Q: The target is a VRR-NUC domain-containing protein from Cytophagales.

Target sequence: MNALQHLNALADQRKAERSPNFPAKLIPKSKYNDRDANGLTTAIIACIELHGGYAVRINTQGQYNEKLGRWTKSQTRKGTADVHAVLNGQHLSIEVKVSKDRLSDDQRKTAYLVEKAGGRYYVARDFEAFWQWFTAQFLIKSSAYSSCA

Starting minibinder: NELEKLKELLLEELEKSPIPDFKELVKAIKKAGLSDKKLKKVAKIIFNEDEKGEKEAVEKIKEILQ

Predicted starting complex, target first:
């Protein structure tokens, strides 16, 4: 079972546990994917949350302002990762790079500062690689699973 | 009566949610005539908890209930 299949199974198990009286056939099955940056980001956040963590998508790109008729910059610090999370007291900064793009200078500086401060910085290019890294950090002994999850 | 049973279960799921805006939907769902198709759409939104805000989910459900 590949990493995305495992994620879908965990998510579906959690839905069933949350709603035991709801007809299981009517609960939609999870279909996480990593075909683009949005899909990968969504899968990563779901993975962290299913393991008892807190995760949030960070708008690093700014947005179009219709009243001004132009793009406005994000208010985040340059180089901020696409996802910020806490799991078992550990800060995680996860940059989503589904393409072969290199980290910017600001992103490389952010990675250094996050790690120096005791956080973990990870560049996720696909979900399989993220899953291998994630399990090595947090689930290497699955019997020691956090009570928070 | 099967449809009404499913509607009742869906209302229970909304009332369990800690999300305050979902509670306002209980009134709208009781009021709306719901087909099997509409109930399945609402269930997809309720059970598909992505990181997006609850207000988007509430607005999508309101659109389905029109």

A: All structures and outcomes here are model predictions, and experiments might show something different.

Q: The first step changes binder Lys44 to Val and Phe47 to Trp, both in helix 3. Lys44 rests on target Pro28, and Phe47 on target Lys15, Ser19, Phe22, Ile27 and Pro28. Is the predicted binding better, worse or equivalent?

A: Worse, and the model cannot place the binder reliably. Trp may be too bulky, but this pair does not separate the two effects.

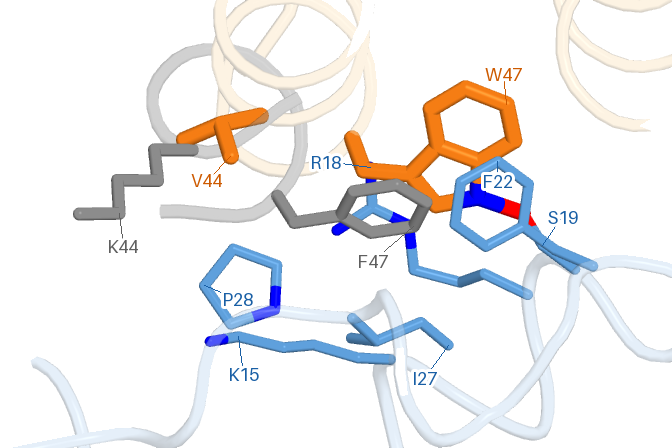
Lys44 to Val and Phe47 to Trp near target Lys15, Phe22, Ile27 and Pro28, with old side chains gray, new ones orange and target residues blue. Only one of the repeated predictions is pictured each time, with dashes for its possible hydrogen bonds; some don't hold up in repeat predictions, and the text doesn't count them.

Q: With binder Lys44 to Val alone, at the contact with target Pro28, does predicted binding go down?

A: Yes, it goes down, with no dependable pose. Valine may be too short to reach the proline as lysine's carbon chain does, and its branching near the backbone suits helices poorly.

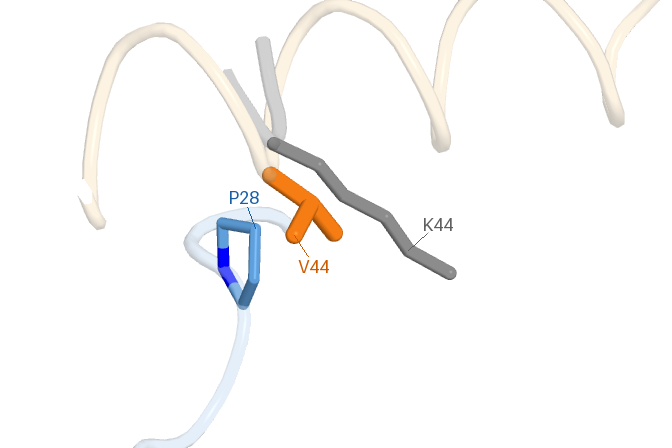
Lys44 to Val beside target Pro28.

Q: What do binder Lys44 to Ile and Phe47 to Asp, both facing target Pro28, do to predicted affinity?

A: They lower it, leaving the binding mode uncertain. Ile branches like Val, and Asp puts a charge against a largely nonpolar patch, so either could be responsible.

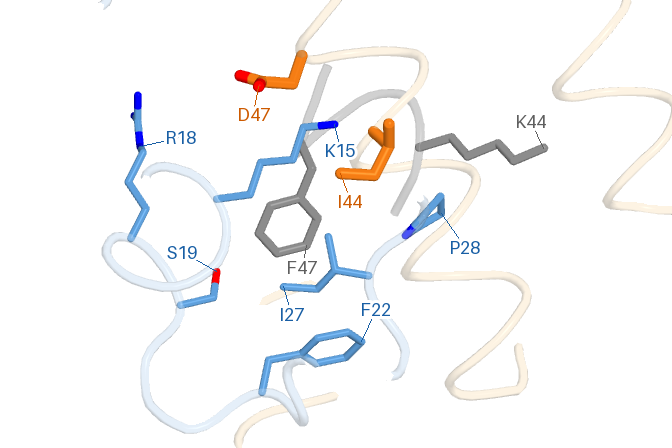
Lys44 to Ile and Phe47 to Asp near target Phe22, Ile27 and Pro28.

Q: Binder Glu13, in helix 1, hydrogen-bonds to target Ser19, which Phe47 also touches. Is Glu13 to Met with Phe47 to Asp worth pursuing?

A: No, it is predicted to bind worse, and no clear pose emerges. Met is a poor hydrogen-bond partner, but its effect cannot be separated from the loss of the ring.

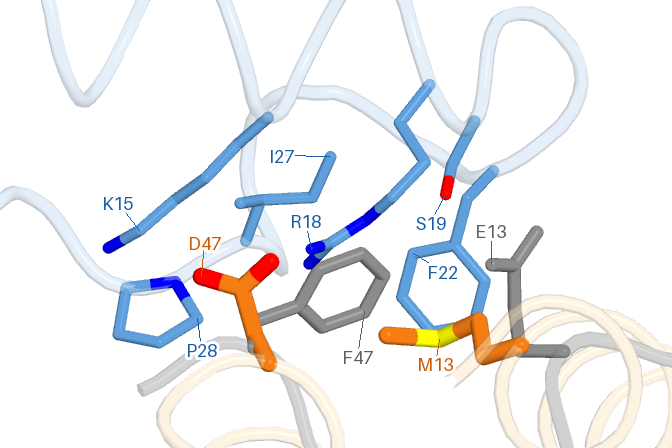
Glu13 to Met and Phe47 to Asp, overlaid on the parent's pose near target Ser19 and Phe22.

Q: Binder Leu6, in helix 1, lies against target Phe22, Pro23 and Leu26, while Glu49, in helix 3, forms a salt bridge with target Arg18. How do Leu6 to Gly and Glu49 to Thr compare with the parent sequence?

A: They give a worse binder in the prediction, with an unreliable placement. Gly removes a nonpolar side chain and tends to loosen helices, while Thr removes the charge. Either may matter.

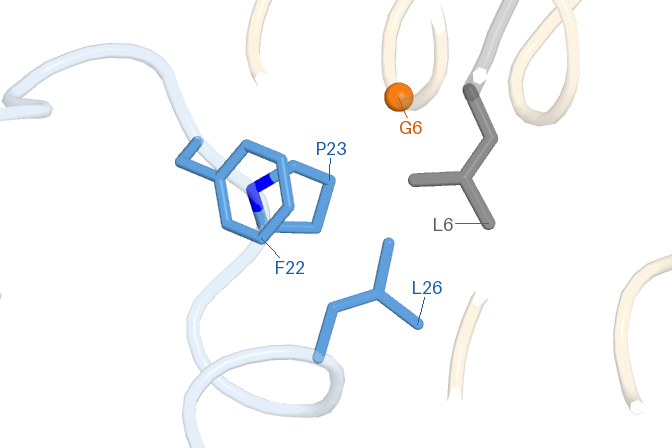
Leu6 to Gly near target Phe22, Pro23 and Leu26.

Q: Binder Leu9, in helix 1, touches target Asn21, Phe22 and Pro23. After Leu9 to Ala, does predicted binding drop?

A: No, it stays about level, so the parent sequence stands. Ala9 touches only target Phe22. Binder Leu6 loses target Phe22 and Leu26, while binder Leu39 picks up Leu26, a rearrangement that may compensate.

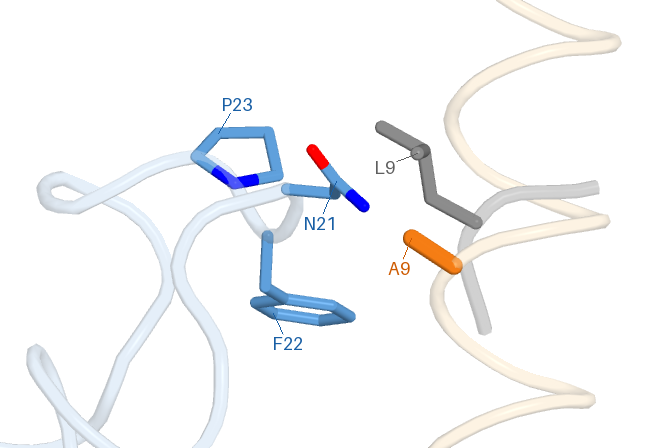
Leu9 to Ala near target Asn21, Phe22 and Pro23.

Q: Binder Ala43, in helix 3, shares target Phe22 with Phe47. What do Ala43 to Asn and Phe47 to Tyr do to computed affinity?

A: They reduce it, and the model settles on no trustworthy pose. Both add polar groups beside a hydrophobic ring, which may be costly, though neither is isolated here.

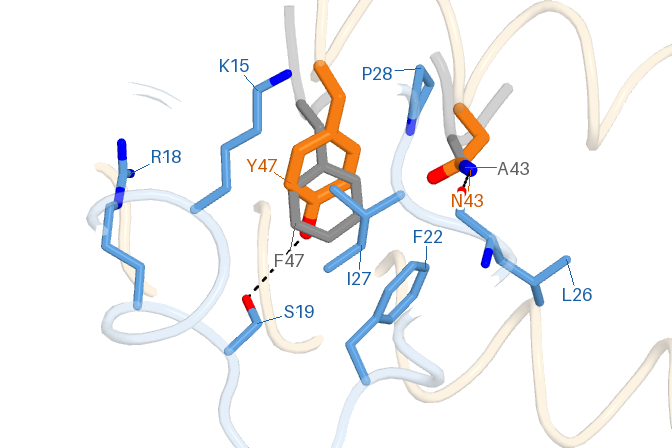
Ala43 to Asn and Phe47 to Tyr near target Phe22, Leu26, Ile27 and Pro28.

Q: Binder Leu6 meets target Phe22, Pro23 and Leu26, and Lys44 meets target Pro28. Is Leu6 to Phe with Lys44 to Leu worth pursuing?

A: Not for binding, which is predicted to be about unchanged. Phe6 keeps target Phe22 and Leu26, and Leu44 keeps Pro28. Binder Ala43 also reaches Pro28 and Asn48 hydrogen-bonds to target Lys15, while Leu9 loses target Asn21. Leucine's reach and helical preference may explain why it is tolerated in this pair when valine alone is not.

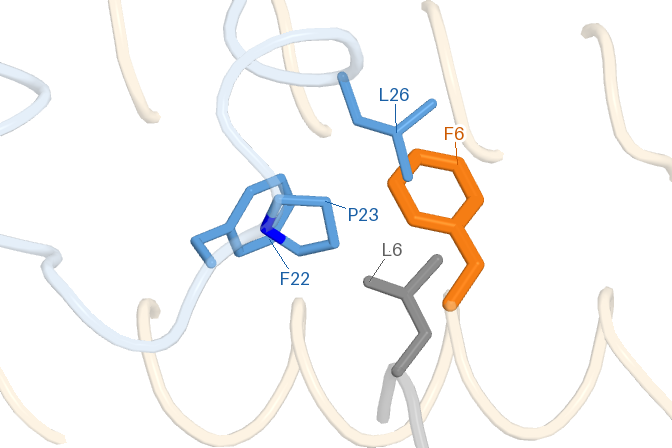
Leu6 to Phe near target Phe22, Pro23 and Leu26.

Q: Take binder Phe47 to Asp alone, where the ring sits among target Lys15, Ser19, Phe22, Ile27 and Pro28. Is the modelled binder better, worse or equivalent?

A: Worse, with no convincing pose. This mutation is harmful by itself, probably because a short, charged side chain cannot cover that patch and is costly to bury.

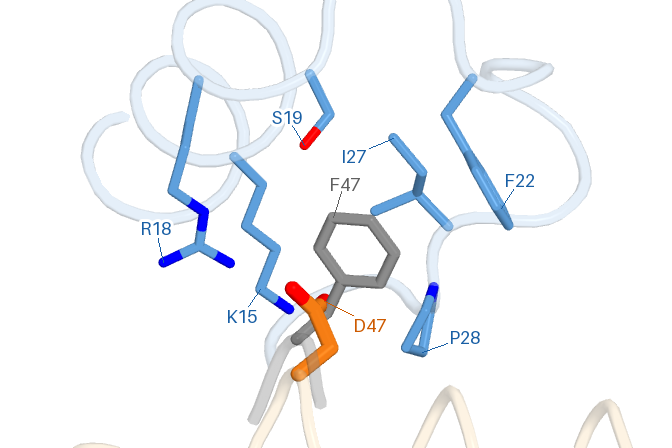
Phe47 to Asp, overlaid on the parent's pose near target Lys15, Ser19, Phe22, Ile27 and Pro28.

Q: With binder Leu9 to Glu, against target Asn21, Phe22 and Pro23, does predicted binding fall?

A: Yes, it falls, and the placement becomes doubtful. Since Ala is tolerated here, the likely trouble is the charge beside nonpolar residues more than the loss of leucine.

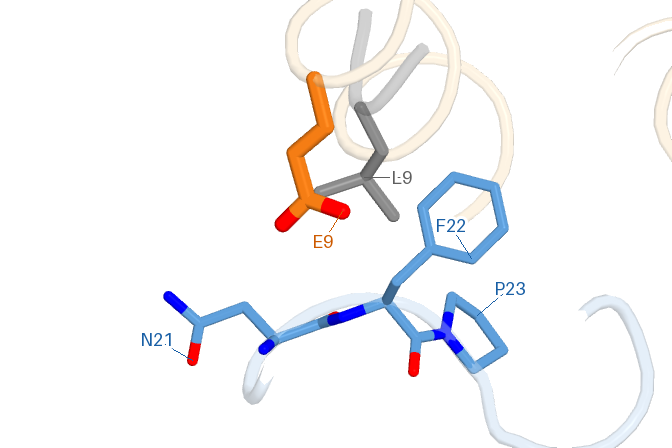
Leu9 to Glu near target Asn21, Phe22 and Pro23.

Q: What does binder Phe47 to His, in the patch running from target Lys15 to Pro28, do to expected affinity?

A: Nothing meaningful, so the parent sequence stays. His47 retains only target Phe22 and Ile27. Binder Glu13 gains target Phe22 and Ala43 gains Leu26, while Leu6 loses Pro23. A flat, mostly uncharged ring seems to preserve the essential packing, as Asp cannot.

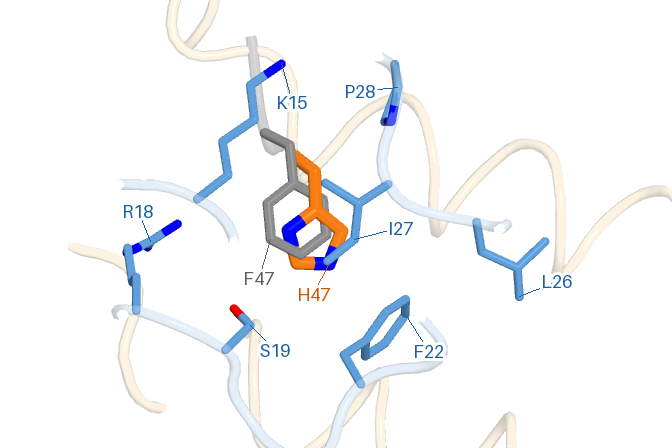
Phe47 to His near target Lys15, Phe22, Ile27 and Pro28.

Q: Binder Lys52, in helix 3, has no lasting contact with the target. Is Lys52 to Met worth pursuing?

A: Yes, it is predicted to bind better and becomes the parent sequence. Met52 makes no steady contact either, so the effect is probably indirect. Binder Glu13 now lies against target Phe22, the Phe47 backbone hydrogen-bonds to target Lys15, and Glu51 to the backbone of target Lys31. Binder Leu6 loses target Pro23, and the salt bridges from Glu49 to target Arg18 and Glu51 to target Arg57 disappear.

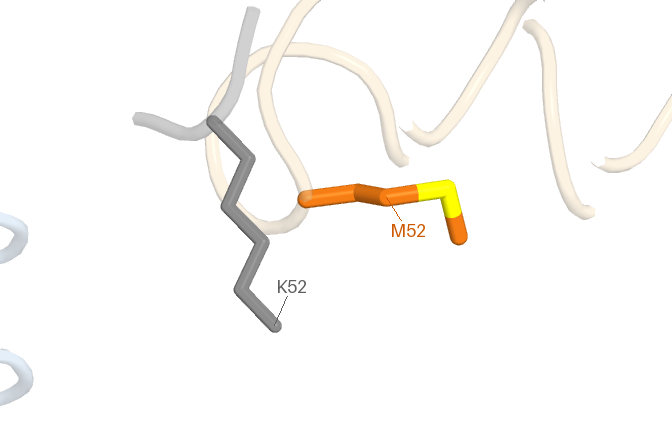
Lys52 to Met, with the old binder overlaid on the new pose and no target residue close enough to draw.

Q: The binder's own Phe22, in helix 2, makes no regular contact with the target. With Phe22 to Tyr, is predicted binding better, worse or equivalent?

A: Better, and the mutation is carried forward. Tyr22 also stays off the interface, while binder Glu51 gains packing against target Ser30. The hydroxyl may subtly alter the binder's fold, but the contacts do not establish a cause.

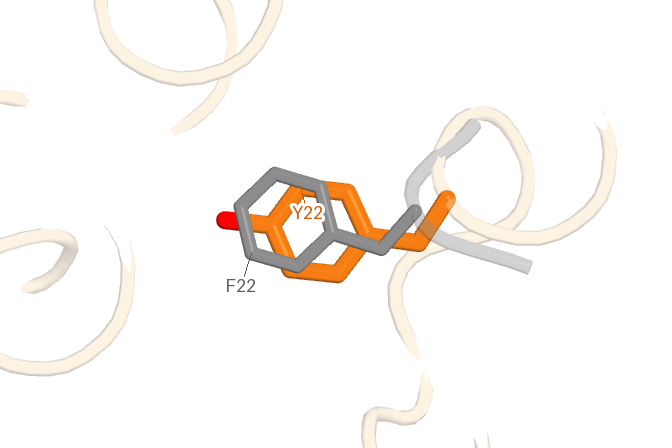
Binder Phe22 to Tyr, with no target residue close enough to draw.

Q: Binder Pro20, also in helix 2, has no stable target contact. After Pro20 to Lys, does predicted binding go down?

A: Yes, by a large margin, and the pose is no longer credible. No direct contact accounts for this. Proline restricts the backbone and may help set the start of this helix.

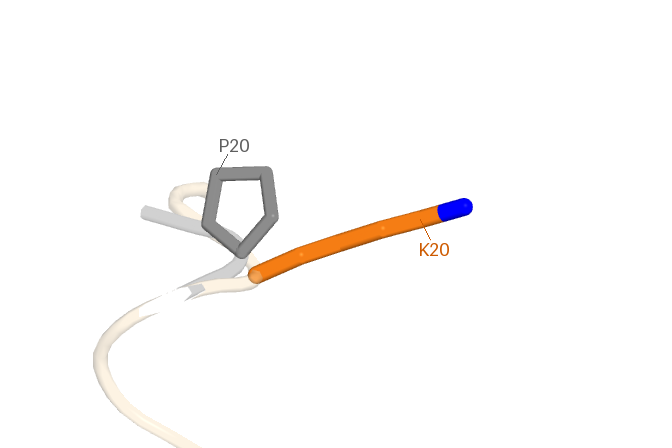
Pro20 to Lys, overlaid on the parent's pose with no target residue close enough to draw.

Q: In binder helix 3, Val42 has no steady target contact, and Asn48 now rests on target Pro28. What do Val42 to Ile and Asn48 to Leu do to predicted affinity?

A: They raise it, and both join the parent sequence. Ile42 remains off the interface and Leu48 keeps Pro28. Leucine may suit the nonpolar proline ring better, and Ile may improve internal packing, but the credit belongs to the pair.

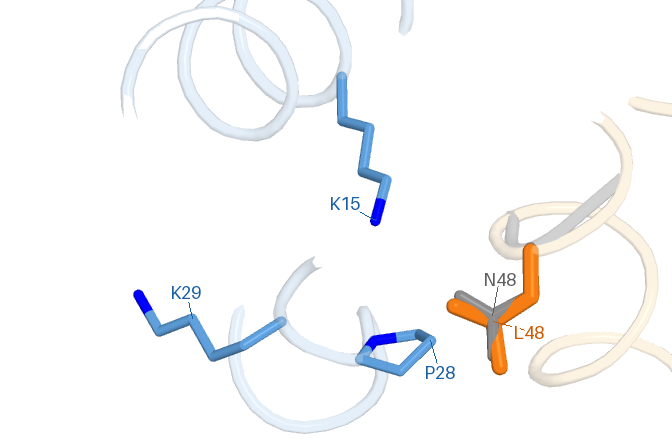
Asn48 to Leu near target Lys15, Pro28 and Lys29.

Q: Neither binder Leu3, in helix 1, nor Ile46, in helix 3, touches the target consistently. Is Leu3 to Asn with Ile46 to Val worth pursuing?

A: Yes, the pair is predicted to bind better and is kept. Neither new residue holds a target contact, so the interface offers no explanation, and their separate effects are unknown.

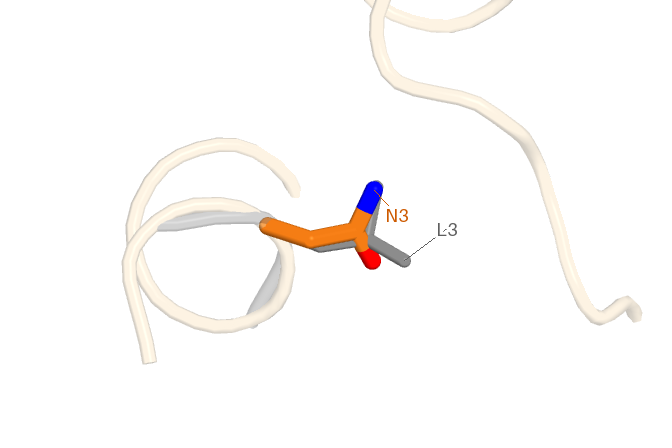
Leu3 to Asn, with no target residue close enough to draw.

Q: Which design is best overall?

A: This last one, predicted to bind far better than the start, with a confidently modelled interface. It carries Leu3 to Asn, Phe22 to Tyr, Val42 to Ile, Ile46 to Val, Asn48 to Leu and Lys52 to Met.

Final sequence: NENEKLKELLLEELEKSPIPDYKELVKAIKKAGLSDKKLKKIAKIVFLEDEMGEKEAVEKIKEILQ

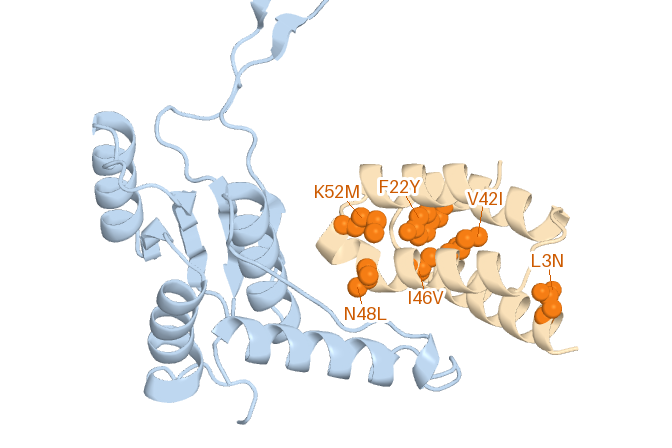
The final complex, with the target pale blue, the binder pale orange and side chains that differ from the start as orange spheres.

Q: What does this target want from a binder?

A: The predictions favor nonpolar cover for target Phe22, Leu26, Ile27 and Pro28. Binder position 47 is central and suits a ring, Phe or His. Binder Leu6, Leu9 and Ala43 surround target Phe22, with Ala tolerated at 9 and Phe at 6, the latter alongside Leu44. The carbon chains of binder Lys40 and Lys44 cover target Leu26 and Pro28, and Leu48 also meets Pro28.

At the rim, the favored design uses hydrogen bonds: binder Glu13 to target Ser19, Lys16 to the target Arg18 backbone, and Glu51 to target Ser30 and the Lys31 backbone, with packing on Tyr32. The starting salt bridges appear dispensable. Positions off the interface matter too, since Met52 and Tyr22 each improve predicted binding without steadily touching the target.

The predictions argue against Asp at binder position 47, Glu at 9, Val at 44 and Lys in place of Pro20.